Refining a minibinder against a papain-like cysteine peptidase

The binder covers a patch of a papain-like cysteine peptidase where strands bearing a tryptophan lie beside loops that offer a tyrosine, a serine and acidic side chains. All structures and binding effects described here are computed predictions, not measurements.

Target sequence: MNSSYERFESLGDNCEFSFFLRDQGIDNGSLFKWTLIKNYNSLLNLVKNDFKNLYQLENLEPSWSDMVLDKENDICFHTEMFSDQVNGEWTWRYSSDKNKEIHNNETQKINYLIEKIRKSIVNEEKIFVVKRNDNTIDTEVLELSEYLSTIGACKILYVKSSNTDSQLGNIEKHSDNLYVSYITRFADYSTADNYSKEGWELIINNALEVM

Starting binder, 94 residues: MPIKSINEEDIQSIRNLVEAHAKENGKDLSEEEIDKLVEEFKEFILENGANATSEEELEELIEKSKKFLEERLGPPPDMIKMGIADLMERLANR

Structure prediction before any mutation:
Amino acid sequence: MNSSYERFESLGDNCEFSFFLRDQGIDNGSLFKWTLIKNYNSLLNLVKNDFKNLYQLENLEPSWSDMVLDKENDICFHTEMFSDQVNGEWTWRYSSDKNKEIHNNETQKINYLIEKIRKSIVNEEKIFVVKRNDNTIDTEVLELSEYLSTIGACKILYVKSSNTDSQLGNIEKHSDNLYVSYITRFADYSTADNYSKEGWELIINNALEVM
Amino acid sequence: MPIKSINEEDIQSIRNLVEAHAKENGKDLSEEEIDKLVEEFKEFILENGANATSEEELEELIEKSKKFLEERLGPPPDMIKMGIADLMERLANR
């Protein structure tokens, strides 16, 4: 079965849309699938620098039991460099040598996903989905779309929450590569898998009609 | 934008946040302990949010809220920090 949903790839801010895709049977790997993007200006700079210095061991610190924060890029990644709560602080579970080994293996995976996203950026069929629960990244998304249009043919679908029933699921074209749509709600960050299935289905199916 | 009320959906979001924070820090809280903390945090938000009238005061409320939960549940992971900020912003924009 061919799923047009494979055109879509999460570009943050968290795992919510990736949970939706996975539950629809789309489990393709992608660079930002299981990440938290904290700062979209930092993301833009990362893209402008061709993903250099992403996931460098010296820039990683514990963020959650199975997540690290990349301090230079303001992105949290899932990792096997696990952390434990010790005396009120997150502390690495494994020795430095073990973490270096894990980091090396994970860097190989990340380098592969960087090559993959480079191809996605130039692919006219590819749609990156972006959201932030409080709708505060309009400027950053615009700047990101403008930059991406200079290096590739991909599109951005920026999803915003709205209480206005007449907007829900509508796909608004803002530029050649930037489209905006509206969802009743996002999942709380603490429970990202509690997403609105109906809301995402409406948006994505409508996006396929016009994008 | 002063926070004046917390409805049932907000209370559920507070509970989800508290439960996730506690679980990730290995705090095995009973239903009663969760209920009490949710009520305490609700009261904290209403008390401190009544005077959050500017962007600067909202950011201050967010930081106080992070500290409130950290003192009780341990250091918040980044996902919980974002959840706290999002909750306060939603309450303040109503």

The binder meets this surface with its first helix, its fourth helix and the loop leading into the fourth. Its nonpolar residues gather around target Trp64 and Tyr189, while polar ones reach target Asp188. Each variant makes one or more swaps in the best design so far, called the reference, and is compared with it.

The first variant is Ser13Gly/Asn16His/Pro75Ala/Arg90Met. In the reference, Ser13 hydrogen-bonds to target Asp188, Asn16 grazes it and Arg90 forms a salt bridge with it, while Pro75 rests on target Gln85 and Gly88. The variant is expected to be a much weaker binder. It has no reliable placement on the target; losing the bonds to Asp188 may contribute, but no swap can be singled out.

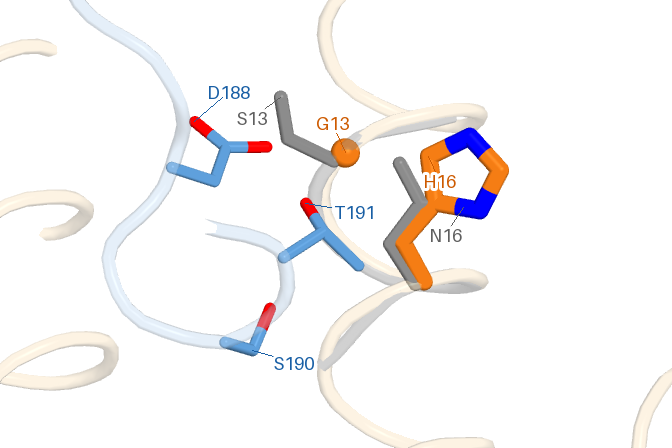
Asn16His and Ser13Gly overlaid on the reference pose near target Asp188, Ser190 and Thr191, with old side chains gray, new ones orange and target residues blue. Throughout, dashed lines are the polar contacts of just the one model drawn; the discussion ignores those that don't recur across predictions.

Ala20Ser changes a first-helix residue that just reaches target Ser190. Predicted binding is essentially unchanged, and the reference stays. The serine lies against Ser190 and hydrogen-bonds to its backbone, but binder Glu24 loses its bond to target Ser65, perhaps cancelling the gain.

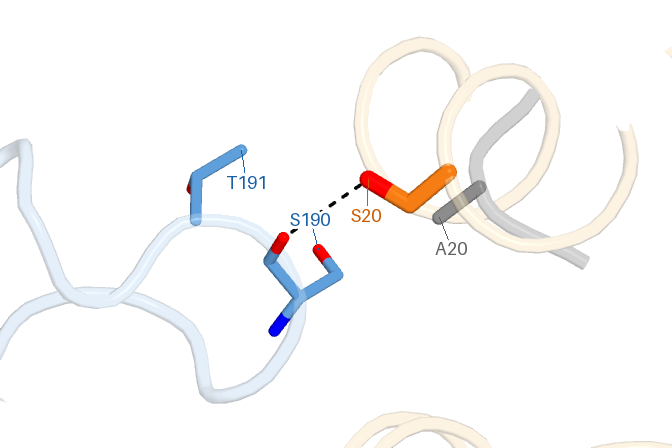
Ala20Ser beside target Ser190 and Thr191.

Ile80Asp replaces a fourth-helix residue lying against target Trp64. The modelled interface deteriorates sharply. No dependable pose emerges, probably because a carboxylate is costly to shield from water beside an aromatic ring.

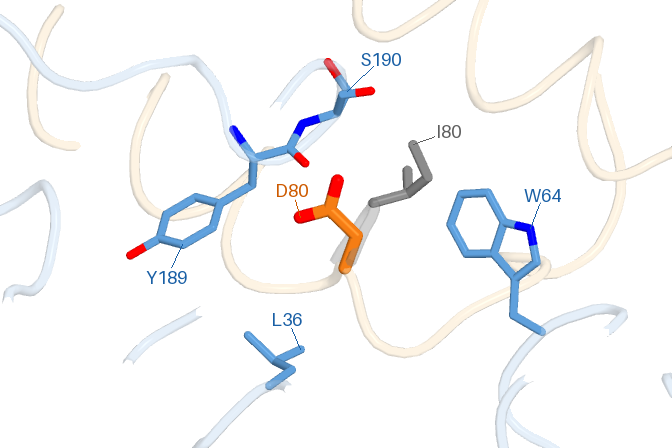
Ile80Asp overlaid on the reference pose near target Trp64 and Tyr189.

Glu9Arg/Met79His alters a glutamate with no lasting target contact and a fourth-helix methionine touching target Trp64 and Tyr189. The pair is predicted to boost binding and becomes the reference. Arg9 also lacks a steady partner, while His79 settles against target Ser190. Binder Ala20 joins it there, and binder Asn25 and Pro75 meet Trp64, although some hydrogen bonds disappear. The rearranged packing may explain the gain, but neither swap is tested alone.

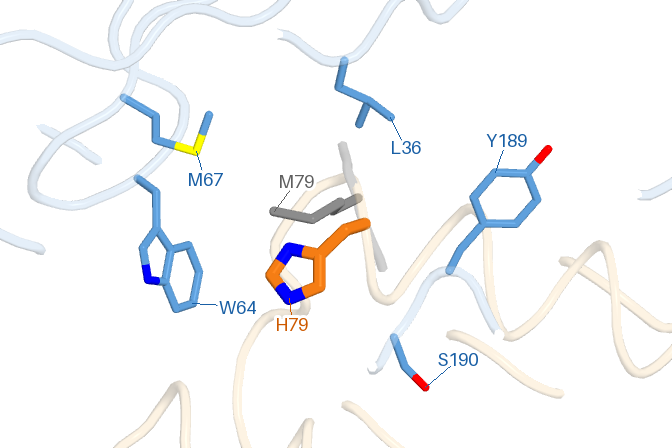
Met79His among target Trp64, Tyr189 and Ser190.

Ile80Ala trims a side chain that now rests on target Ser190. Predicted binding diminishes greatly. The binder finds no convincing placement, suggesting that this position needs more nonpolar bulk than a methyl group supplies.

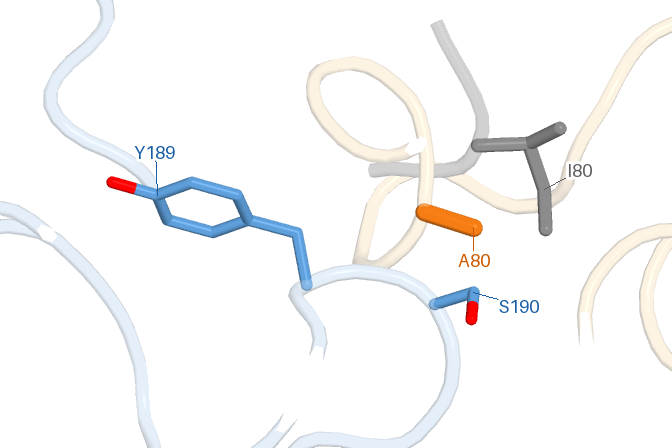
Ile80Ala overlaid on the reference pose near target Tyr189 and Ser190.

Next comes Asn25Val/Pro77Met/Asp86Phe/Arg90Lys. Binder Asn25 and Pro77 touch target Trp64, and Asp86 lies on target Tyr189, close to the like-charged Asp188 that pairs with binder Arg90. A much weaker binder is expected. Without a trustworthy pose, the contacts cannot show which swap is responsible.

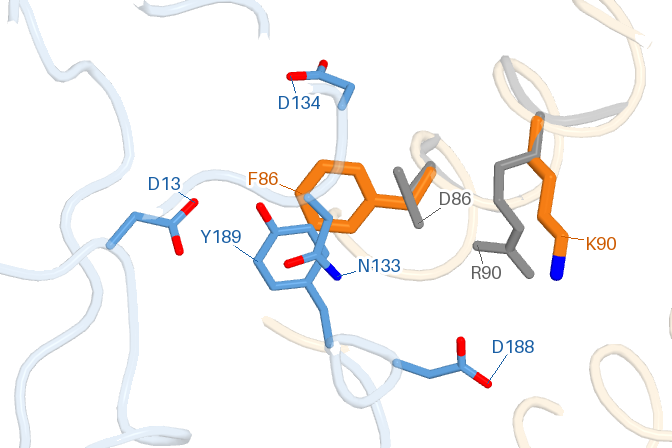
Asp86Phe and Arg90Lys overlaid on the reference pose near target Asp188 and Tyr189.

Asn16Phe enlarges a first-helix residue that brushes target Asp188 and Ser190. The modelled interface deteriorates greatly. The ring reaches target Thr191 and hydrogen bonds form elsewhere, but binder Pro75 leaves target Trp64. A large hydrophobic group may fit poorly beside this polar loop.

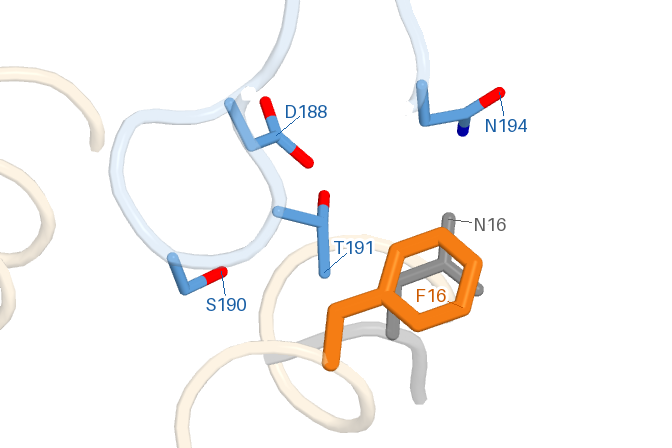
Asn16Phe beside target Asp188, Ser190 and Thr191.

Pro77Ala changes the loop residue just before the fourth helix, which sits against target Trp64. This variant is expected to be a much stronger binder and becomes the reference. Alanine keeps the contact, and binder Ser13 and Asn25 regain hydrogen bonds to target Asp188 and Gln85, respectively, though some other contacts with Trp64 go. With these particular neighbours, a small, less constrained residue may let the binder settle better.

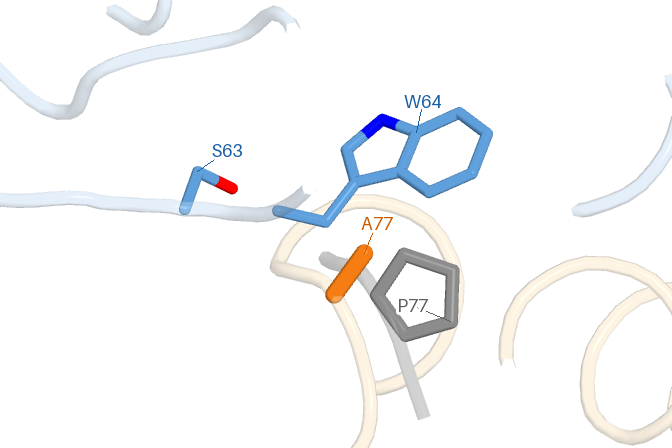
Pro77Ala beside target Ser63 and Trp64.

In Ser5Glu/Arg9Glu/Glu24Gln/Ala77Ser, the outgoing Ser5 has no steady partner, Arg9 skims target Arg185, and Glu24 and Ala77 touch target Trp64. The swaps are predicted to diminish binding. Gln24 and Ser77 still meet Trp64, but binder Ile80 and Met82 lose target Ser190 and Lys38, respectively, so a looser fourth helix may be the cause.

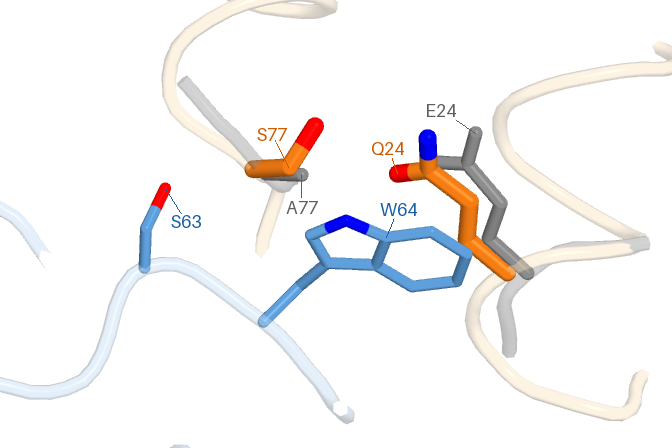
Glu24Gln and Ala77Ser beside target Ser63 and Trp64.

Ser13Ala/Asn16Leu/Ala77Leu/Glu89Ser follows. Binder Ser13 and Asn16 both now hydrogen-bond to target Asp188, Ala77 touches target Trp64, and Glu89 sits near the like-charged target Asp134. The modelled interface deteriorates severely, leaving no credible pose. Alanine and leucine side chains cannot donate hydrogen bonds, which is one plausible cause among these swaps.

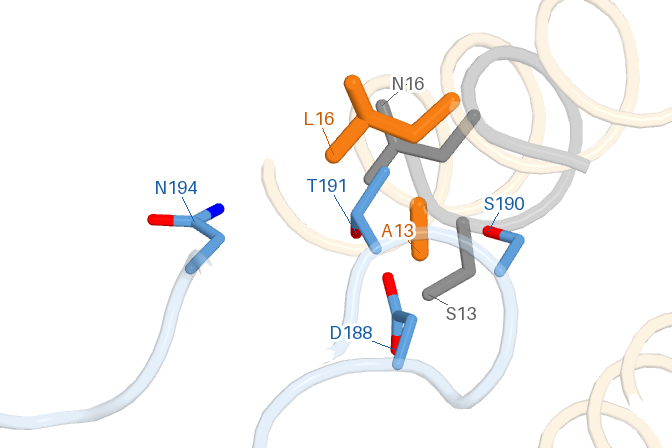
Asn16Leu and Ser13Ala near target Asp188, Ser190 and Thr191.

Arg9Met/Pro75Tyr/Ala77Gln/Arg90Lys changes the arginines that skim target Arg185 and pair with target Asp188, the proline on target Gln85, Gly88 and Trp90, and the alanine on target Trp64. Binding is predicted to diminish greatly. Tyr75 meets both tryptophans and Gln77 keeps Trp64, but the binder shifts and Lys90 hardly reaches Asp188. Added bulk in the loop and the lost salt bridge may both matter.

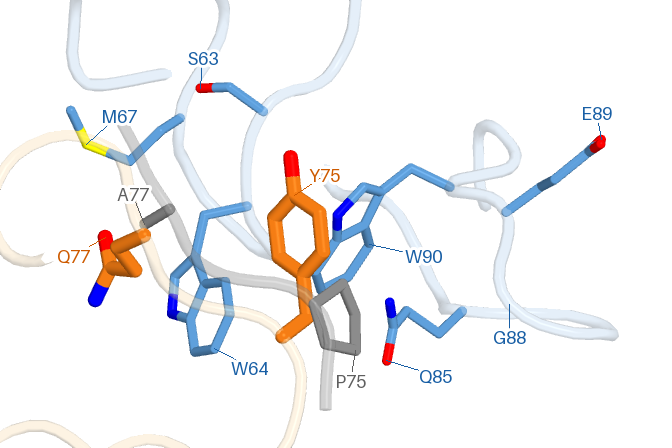
Pro75Tyr and Ala77Gln among target Trp64, Gln85 and Trp90.

With Arg9Gln/Ala77His/His79Met/Gly83Tyr, the residues replaced are Ala77 and His79, both on target Trp64, and Arg9 and Gly83, which graze target Arg185 and Tyr189. This is expected to be a far weaker binder. Yet His77 and Met79 keep Trp64, and Tyr83 lies along the target's Tyr189 loop and hydrogen-bonds to Asp188. Binder Ala20, Pro75 and Asp78 lose contacts, suggesting that the new ones come at the expense of the overall fit.

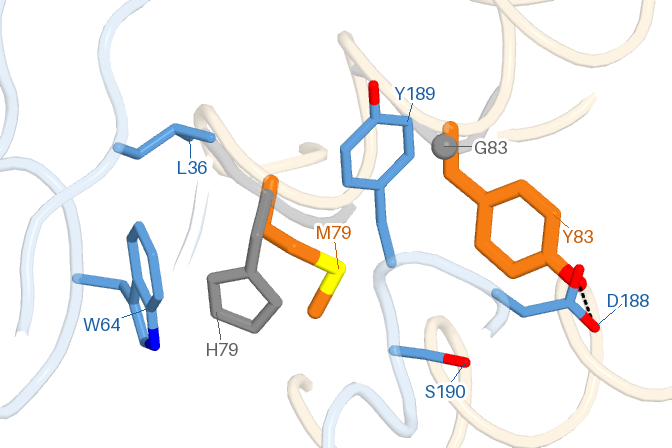
His79Met and Gly83Tyr among target Trp64, Asp188, Tyr189 and Ser190.

Ala77Phe/Met82Phe puts rings where alanine touches target Trp64 and methionine nestles against target Leu36, Lys38 and Tyr189. The modelled interface deteriorates sharply. No reliable pose remains, possibly because rigid rings crowd spaces that suit a small or flexible side chain.

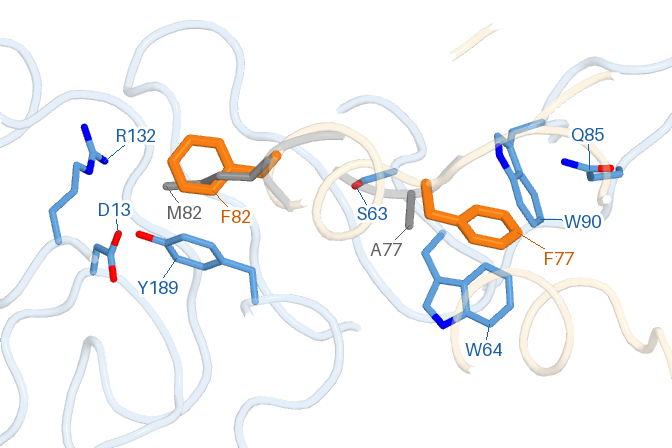
Met82Phe and Ala77Phe near target Trp64 and Tyr189.

Glu24Met/Ala77Pro/Asp78Pro/Ile80Val comes next. Binder Glu24 and Ala77 touch target Trp64, and Ile80 touches target Ser190. Binder Asp78 forms a salt bridge with target Lys38, hydrogen-bonds to Ser63 and contacts Cys76. The modelled interface improves, and this becomes the reference. Pro78 gives up those polar bonds to fit against target Ser63, Trp64, Met67 and Cys76. Met24 and Pro77 rest on Trp64, while Val80 only brushes Ser190. Proline often suits the start of a helix, and broader nonpolar packing may drive the gain, though no swap is isolated. The return of Pro77 suggests that its earlier cost depends on its neighbours or is outweighed here.

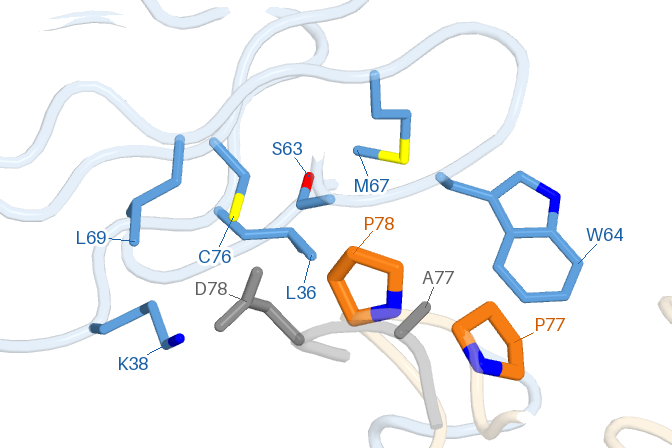
Asp78Pro and Ala77Pro beside target Ser63, Trp64, Met67 and Cys76.

In Asn16Leu/Asn25Ile/Met82Asn/Asp86Trp, the outgoing Asn16 hydrogen-bonds to target Asp188 and Asn25 grazes target Trp64. Met82 lies against target Asp13, Leu36 and Tyr189, and Asp86 shares that tyrosine. The swaps are predicted to diminish binding greatly. The pose is uncertain, but losing the bond at 16 and the nonpolar packing at 82 could both contribute.

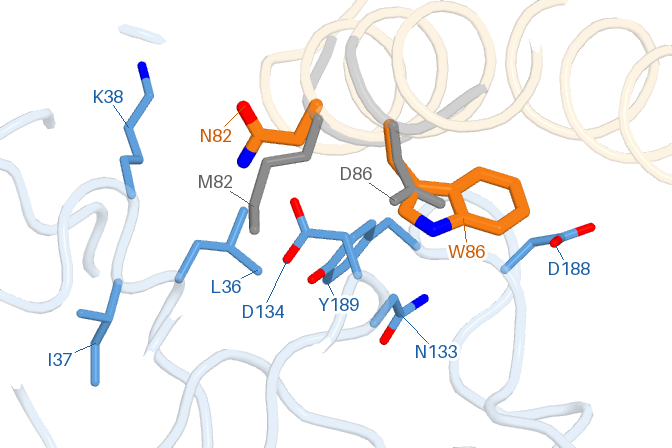
Asp86Trp and Met82Asn overlaid on the reference pose near target Leu36, Asp134 and Tyr189.

Ala20Tyr/Pro75Leu/Pro78Tyr/Asp86Gln replaces the alanine on target Ser190, prolines bordering target Trp64, and the aspartate on target Tyr189 near Asp134. A much weaker binder is expected. No convincing placement emerges, perhaps because the larger side chains overfill closely fitted sites.

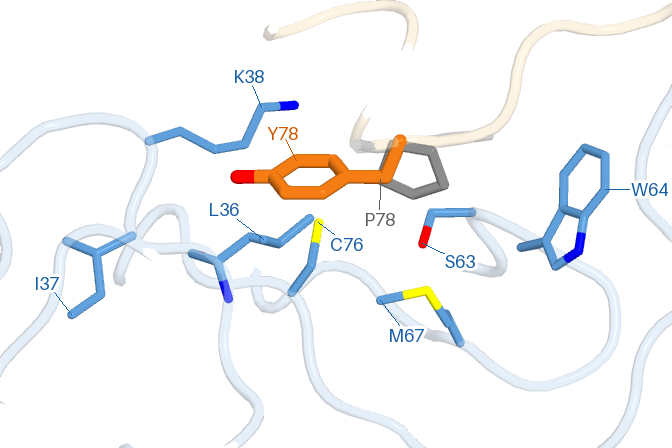
Pro78Tyr overlaid on the reference pose near target Ser63, Trp64, Met67 and Cys76.

The best design overall carries Glu9Arg/Glu24Met/Asp78Pro/Met79His/Ile80Val. Its interface is modelled with confidence, and it is expected to be a much stronger binder than the starting design.

Final binder: MPIKSINERDIQSIRNLVEAHAKMNGKDLSEEEIDKLVEEFKEFILENGANATSEEELEELIEKSKKFLEERLGPPPPHVKMGIADLMERLANR

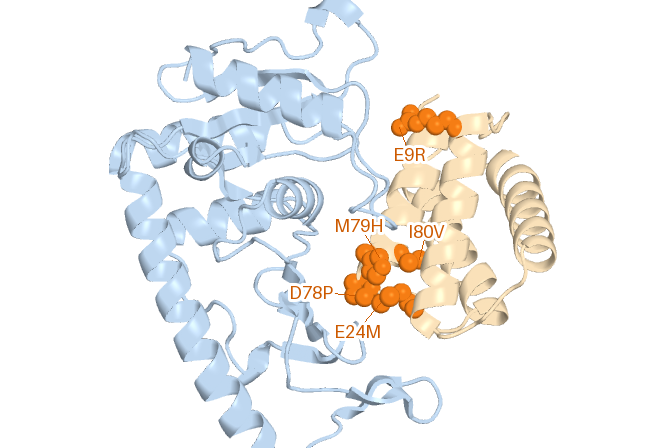
The final complex, with the target pale blue, the binder pale orange and side chains that differ from the start as orange spheres.

Against this target, the predictions favor close nonpolar packing around target Trp64, supplied by binder Met24 and prolines at 75, 77 and 78. Position 77 may depend on context, since alanine is strongly preferred to proline there in the design that still has Asp78. On the target's loops, they favor a flexible Met82 against Leu36 and Tyr189, a small residue at 20 and His79 beside Ser190, and a branched nonpolar residue at 80. Target Asp188 is best served by small hydrogen-bond donors at binder positions 13 and 16, and every improved design keeps Arg90.

The clearest things to avoid, each tested alone, are aspartate or alanine at 80 and phenylalanine at 16. Bulky residues at 75 or 77 also fare poorly, though only in combinations. Binder Asp86 and Glu89 remain near the like-charged target Asp134, but no combination that replaces either is predicted to help. Overall, the predictions favor compact side chains that preserve the fit across both surfaces over large ones that add contacts at a single spot.